# Minibinder interactions with a Persicobacter replication initiation protein

A glutamate on a β-strand marks this site on the replication initiation protein from Persicobacter, offering hydrogen bonds through both its backbone and its carboxylate. Beside it lie a tyrosine and a short helical patch of mixed polar and hydrophobic residues. The binder is a helical protein of 68 residues. All structures and binding effects described here are computational predictions and would have to be confirmed by experiment.

Target sequence, possibly a single domain of the protein: MTEQIAIRENFKYLLSRRITKDNRLVNAQAPLTAMQYQLFSACLATLPYDCESFTDTSITINQILGKERLIASDYANVRDAAFGLVDSSIKIKQGKHWAGIALFSYIKGCEGSNVIQFKLNDALKGFVLGLKSQGNFTTHKYGYMTYLRKSMYAMRLYEMLKQYLNIGYREFFIDDLRELLILEGKYKLTNEFKRAVIEPAVKLINKTDLVVETEFIKKGRKITHVAFTIKDRYKQPLLPSSSE

Starting binder sequence: MTAREVTRLFRAFRAAVNSGLDPDDVIRAFSSFDDDTKSRLKKLYKEFKRRMKKNPKNFTPKDFKRLL

Predicted structure:
């Protein structure tokens, strides 16, 4: 009782907690708003390290947002995101196999309360539980989602770049990246895609634990790929570039 | 390849060896390479892994470039 009350009163509780996802989930199509993605991420951040099952779980709007004080729009935005998120699914494709996965059994709250209760859908177990022994997962602190909250593209790209932090480099065929970001047929000119999607997303990501540089790759006269150089902001020694 | 590109590939291979990644994981990061280049790099990764095991301190990006 007292320990649970103290946890709920700590609006920073989720900021340092880690989210671990199977890479199939990281690279899935998630037709979610930024607020929906943040709420989903906050729910994943509640999972214990050795979690084996999903249970009815409580968090506060303060913890989701990382805010000590709430305004009326914070309650409305999270409630609306919860309703939309329960109606949403993710799409995973692997070769010829496909799956649509609903994320929640329920999300519920009470008017006048900052408490949100939820239960994740059991179909997610293989994508978020028991991953430490498998090596095909990505992990990051939840708190970085609050830095990225204005852009679903930034949240998605952050996770896809975090996946490749060990290698320090990831290239995308531009049309594949549009598909991953649910942007098929949009921003068809490369300069439009760069200005409207990539540059704003990278600017936000560079406020997180990642340091990202962007390069566009041509095949002949046409730009076909975008490349990212990815470094950990806090682990790199300060060495001259010529000494490497 | 430029010196920058060689260094980038060297770091990726070193990270993969240190993390136990297979060649397909490393090559997937460089999706712009053609199939012939990808095939050569998979073979190069095997030699790279052996040299990093033997002499990790003495194997440099310049040595790596000579294998390319």

In the starting model, binder A29, at the end of helix 2, rests against target Y164 and I167 and forms a main-chain hydrogen bond with the glutamate, E171. In the following loop, binder F30 lies against target Y169, while S31 and S32 also hydrogen-bond to E171. Arginines on helix 1 pair with target E213, E215 and E244.

All changes are made in the binder. Each variant is built on and compared with the baseline, meaning the best design up to that point.

## Helix 1 and the loops

R8I/A15Q is predicted to improve binding. Both positions are on helix 1. I8 keeps the arginine's packing against target Y169 but gives up its salt bridge to E215. Where A15 only grazes target N166 and I167, Q15 packs against them and hydrogen-bonds to the L165 backbone. Binder S19 also gains a hydrogen bond to the N166 backbone, while R11 and R14 lose contact with target E244. The closer fit to the helical patch may outweigh the lost charge pairs, although neither change is tested alone. This variant becomes the baseline.

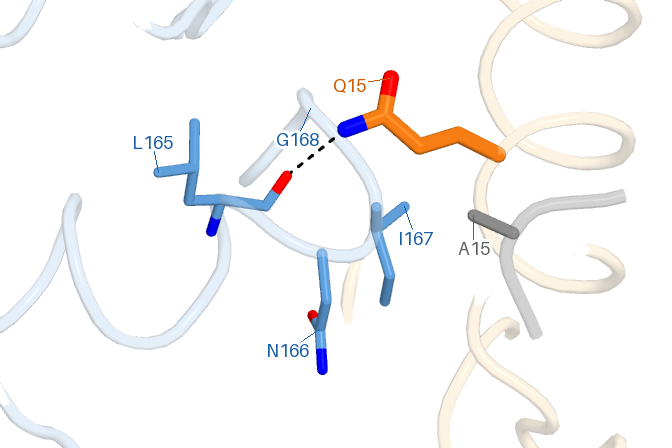
A15Q is shown with the old side chain in gray, the new one in orange, and target L165, N166, I167 and G168 in blue. Dashes in these pictures mark polar contacts in a single prediction; the text counts only contacts that most of the models share.

S31A/T37E is favored by the calculation. At loop position 31, alanine loses the serine hydroxyl's bond to the target E171 backbone. It retains its own main-chain bond to E171, adds one to H225, and packs against E171 and F172, suggesting that a methyl group sits well against this strand. On helix 3, T37 has no persistent contact and E37 only brushes target K219. Both changes are carried forward.

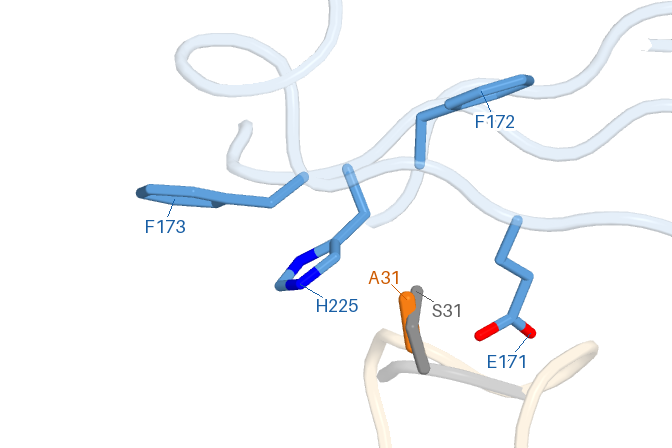
S31A is shown with target E171, F172, F173 and H225.

A16V/R28E/S32D is predicted to impair binding severely. V16 loses the alanine's faint contact with the helical patch, and position 28 on helix 2 remains at the fringe of target Y164. S32 hydrogen-bonds to target E171 and K219 and packs against I217 and H225. D32 gains a salt bridge to K219 and a hydrogen bond to H225, but replaces the E171 bonds with a close approach of like charges. The binder shifts, and its Q15 and S19 lose their bonds to the target backbone. Repulsion from E171 is a plausible contributor, and the baseline stands.

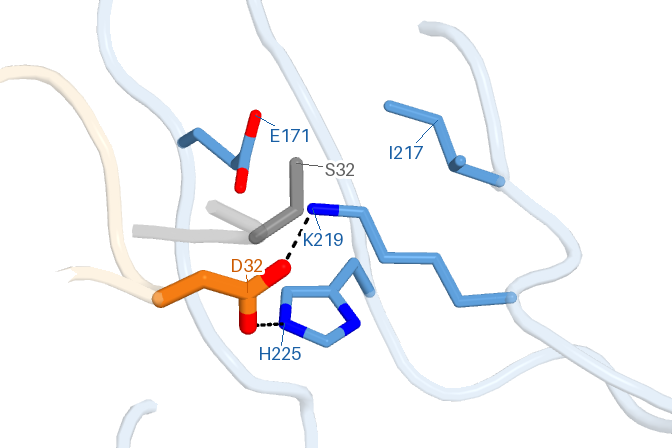
S32D is shown with target E171, I217, K219 and H225.

The calculation strongly disfavors L21V/M52Y. The binder adopts a different pose, in which V21, in the loop after helix 1, only skims the target N166 and I167 that leucine packs against. Position 52 on helix 3 has no lasting target contact as either residue. These contacts do not reveal which change causes the rearrangement, and neither is kept.

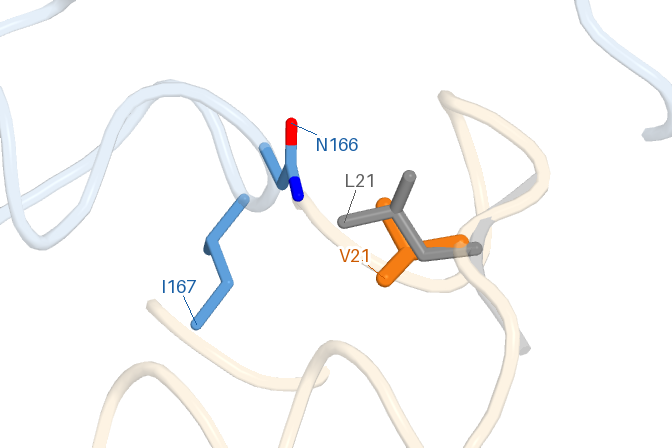
L21V is shown in superimposed models with target N166 and I167.

## Helix 2 and neighboring positions

T7I/A29L is predicted to weaken binding greatly. The variant yields no reliable model of the complex, so its contacts cannot be read. In the baseline, T7 on helix 1 makes no steady contact, whereas A29 fits against target Y164 and I167 while its backbone bonds to E171. A leucine may be too large to allow such a close approach.

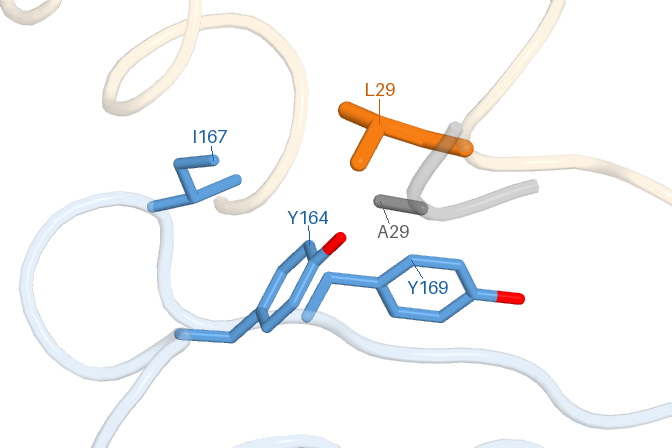
A29L is shown with target Y164, I167 and Y169.

A29F/S32L is also strongly disfavored, and the binder cannot be placed with confidence. Phenylalanine puts a ring where the baseline has only a methyl group against target Y164 and I167. Leucine at position 32 removes the hydroxyl that bonds to target E171 and adds bulk near I217 and H225. Either change could disturb the pairing with the strand.

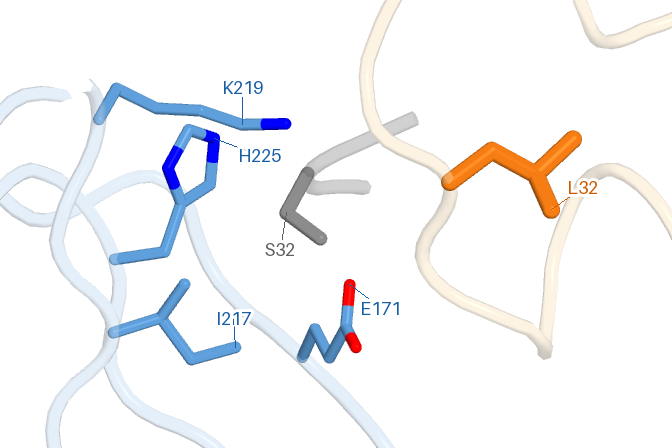
S32L is overlaid on the baseline complex with target E171, I217, K219 and H225.

For R11E/A29R, the calculation predicts a large loss of binding. No dependable pose emerges, even though glutamate would remove the like-charge pairing of binder R11, on helix 1, with target K231. Arginine at position 29 brings length and charge to a largely hydrophobic contact. The results with leucine, phenylalanine and arginine all fit a need for a small residue here, although each comes with a second change.

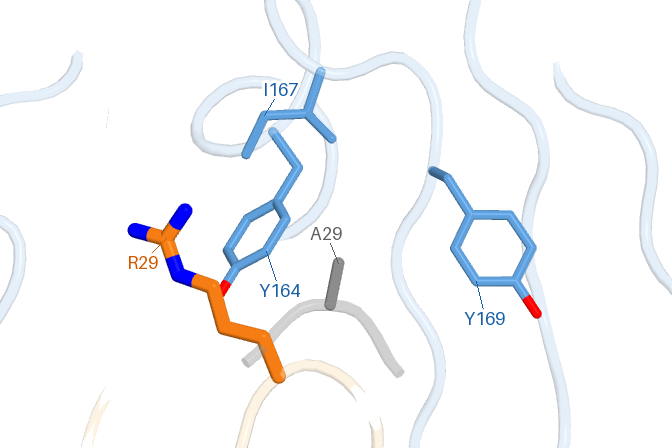
A29R is shown with target Y164, I167 and Y169.

L21V/D25E is predicted to impair binding substantially, leaving the binder's position unresolved. Valine shortens the side chain that packs against target N166 and I167. Glutamate lengthens an acidic side chain on helix 2 that only lightly touches Y164 and I167. The extra reach could bring charge against hydrophobic surface, but the baseline contacts offer no firm explanation.

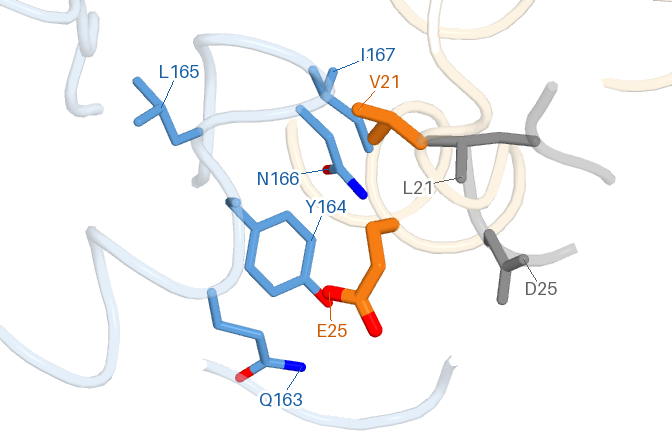
L21V and D25E are overlaid on the baseline complex with target Q163, Y164, L165, N166 and I167.

R11I/D25E/F30M is heavily disfavored by the calculation and gives no trustworthy complex. The variant removes the positive charge near target K231 and again lengthens residue 25. It also replaces the F30 ring, which lies against target Y169 and E171, with a flexible chain. Loss of this aromatic packing may matter, but D25E is shared with the preceding variant and could also be responsible.

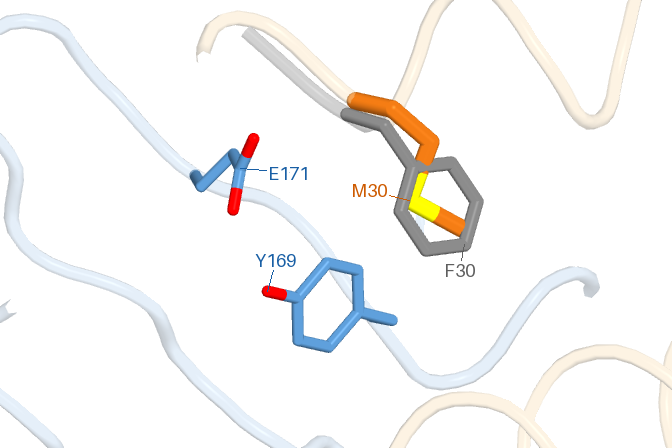
F30M is shown with target Y169 and E171.

With R11H/V26E, predicted binding is again far poorer, and no pose is well defined. V26 on helix 2 just reaches target I167, so glutamate would introduce charge beside a hydrophobic side chain, possibly at a cost to the binder's own packing. Histidine, like glutamate and isoleucine, should ease the repulsion between position 11 and target K231, yet none of these variants shows a net benefit. The baseline still carries only R8I/A15Q/S31A/T37E.

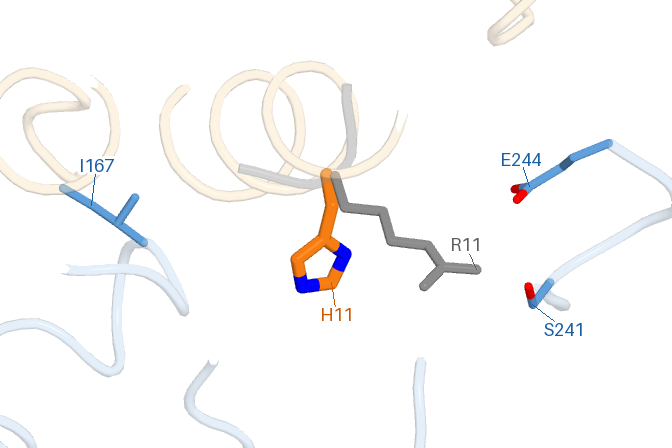
R11H is overlaid on the baseline complex with target I167, S241 and E244.

## The strand around target F172

Q15M/D25H/A31L is predicted to impair binding markedly. M15 still packs against target N166 and I167 but cannot supply the amide's hydrogen bond to L165. H25 meets I167 more fully than aspartate does. L31 extends its packing to target F173 but loses the main-chain bond to H225. Binder V26 gains contact with I167 and R4 pairs with target E213, whereas L21 and A29 lose I167 and S19 loses its bond to N166. The added packing apparently does not compensate for the disturbed fit.

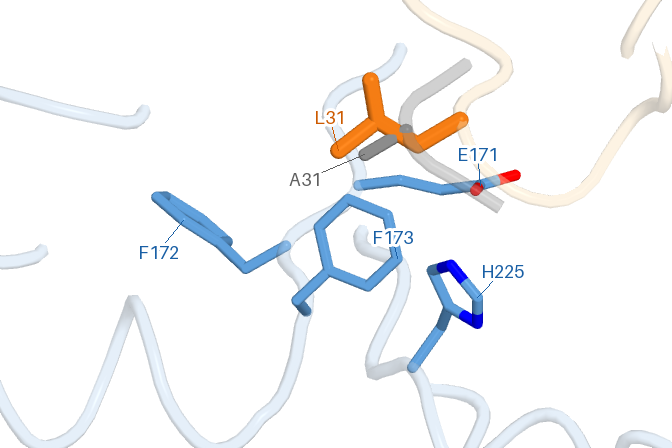
A31L, from Q15M/D25H/A31L, is shown with target E171, F172, F173 and H225.

A12S/A31L/L44V is disfavored, though less severely. Position 12 on helix 1 stays in marginal contact with target I167 and Y169, and position 44 on helix 3 has no steady contact before or after. L31 packs against target E171 and F172 as alanine does, and binder A29 gains contact with Y169. The bond to H225 is missing in both L31 variants, suggesting that the larger side chain holds the loop away from this histidine. The baseline is retained.

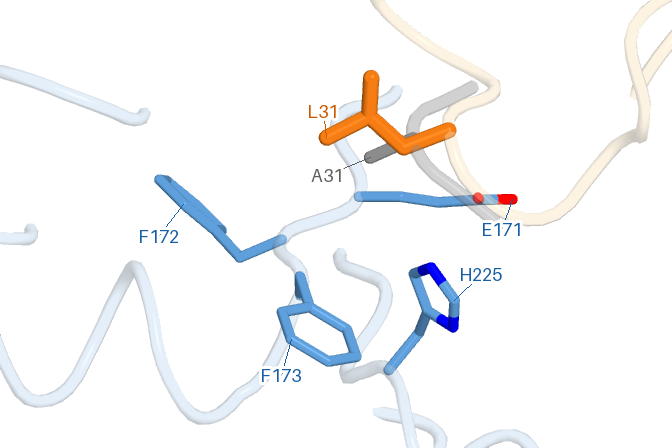
A31L, from A12S/A31L/L44V, is shown with target E171, F172, F173 and H225.

## The helical patch and its flanks

S19N/L21V/D22S is predicted to improve binding. N19 on helix 1 preserves the serine's hydrogen bond to the target N166 backbone and adds packing against that residue, while binder Q15 ceases to pack there. V21 packs against N166 and I167 as leucine does, and loop position 22 remains without steady contact. Valine is therefore tolerated in this setting, so the earlier L21V results may reflect the accompanying changes. The fuller contact of N19 is a possible source of the gain, and all three changes enter the baseline.

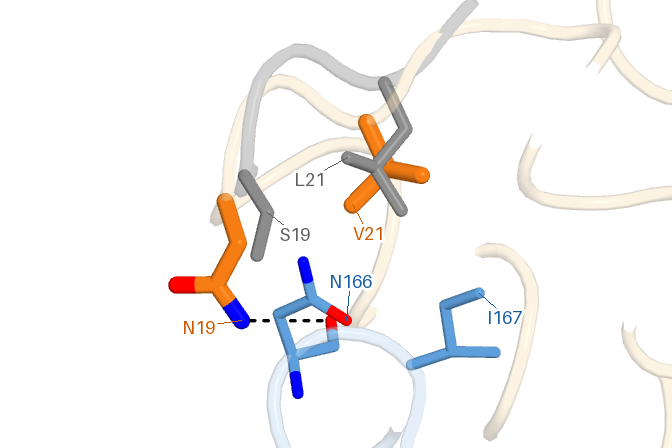
L21V and S19N are shown with target N166 and I167.

The calculation predicts much weaker binding for F10M/A16R and finds no reliable pose. Both changes are on helix 1. F10 has no persistent target contact, so methionine would probably act through the binder's own structure. A16 lies at the edge of target N166 and I167, where arginine may crowd the patch. This would agree with the A16V variant, although neither isolates the position.

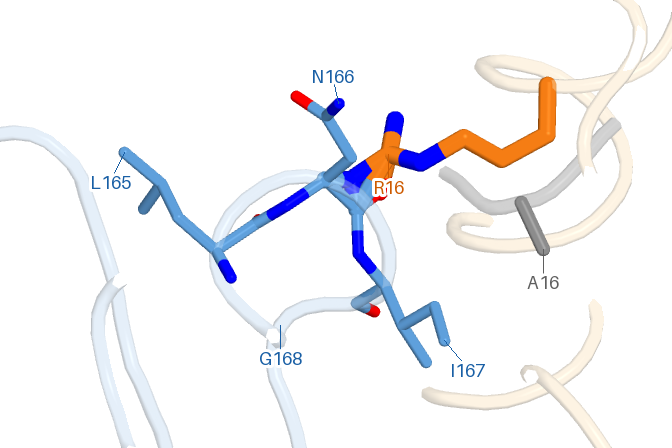
A16R is shown with target L165, N166, I167 and G168.

R4E/F30Y is strongly disfavored, and the binder settles into a different pose. R4 on helix 1 forms a salt bridge with target E215, whereas E4 pairs with K219 and packs against F173. Y30 leaves the phenylalanine's place on target Y169 and E171 for Y164 and I167, and its backbone bonds to N23 and N136. The charge reversal, the added hydroxyl or both may destabilize the original arrangement. Neither change is retained.

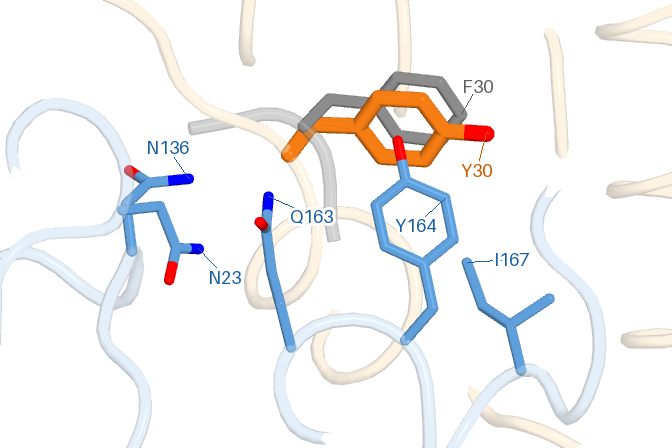
F30Y is shown in superimposed models with target N23, N136, Q163, Y164 and I167.

I8R/Q15A, which restores two starting residues, is predicted to impair binding. R8 keeps the packing against target Y169 and recovers the salt bridge to E215. A15 still contacts I167 but loses the hydrogen bond to the L165 backbone. The I8 and Q15 pair is thus preferred in two backgrounds, consistent with that hydrogen bond being worth more than the salt bridge. The baseline is unchanged.

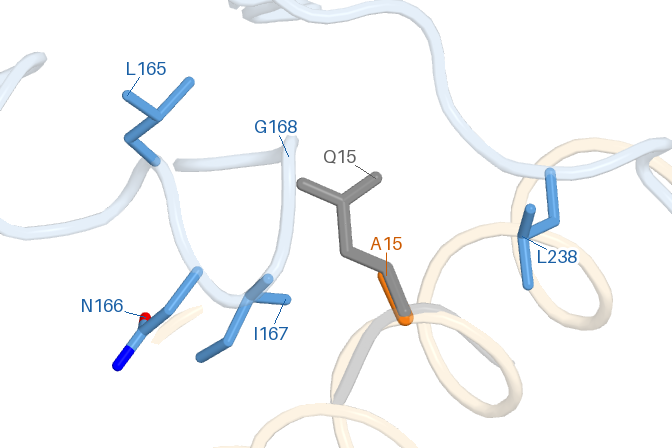
Q15A is shown with target L165, N166, I167, G168 and L238.

## The whole interface

The best design carries R8I/A15Q/S19N/L21V/D22S/S31A/T37E. It is predicted to bind far better than the starting design, and its interface is modelled with confidence.

Final binder sequence: MTAREVTILFRAFRQAVNNGVSPDDVIRAFASFDDDEKSRLKKLYKEFKRRMKKNPKNFTPKDFKRLL

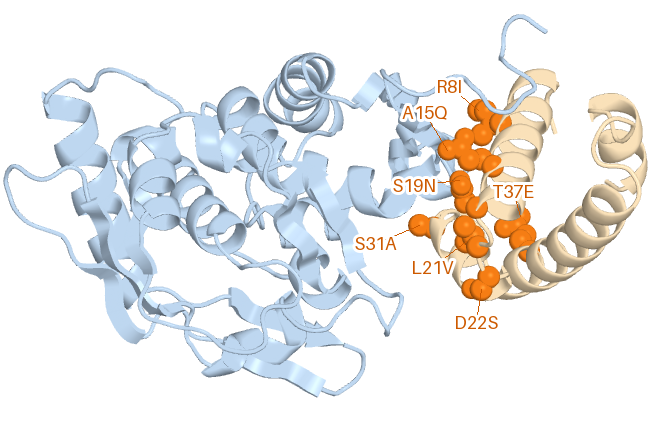
The final complex is shown with the target in pale blue, the binder in pale orange, and side chains that differ from the start as orange spheres.

The predictions favor a binder whose residues 29 to 32 lie close to the target strand and hydrogen-bond to E171. This segment suits alanine at 29 against Y164 and I167, phenylalanine at 30 against Y169, alanine at 31 against F172, and serine at 32 to meet the E171 carboxylate.

At the helical patch, the favored design uses amides at binder positions 15 and 19 to reach the backbone of target L165 and N166, with an aliphatic residue at 21 against N166 and I167. Binder I8 packs against target Y169, R4 pairs with E215, and N18 rests on L238.

Because every variant combines changes, these preferences remain inferences. The calculations argue against added bulk at binder positions 16, 29 and 31, acidic or bulky residues at 32, glutamate at 25 or 26 beside target I167, and replacing F30. They also give no support for trading hydrogen bonds to the target backbone for extra salt bridges or larger hydrophobic side chains.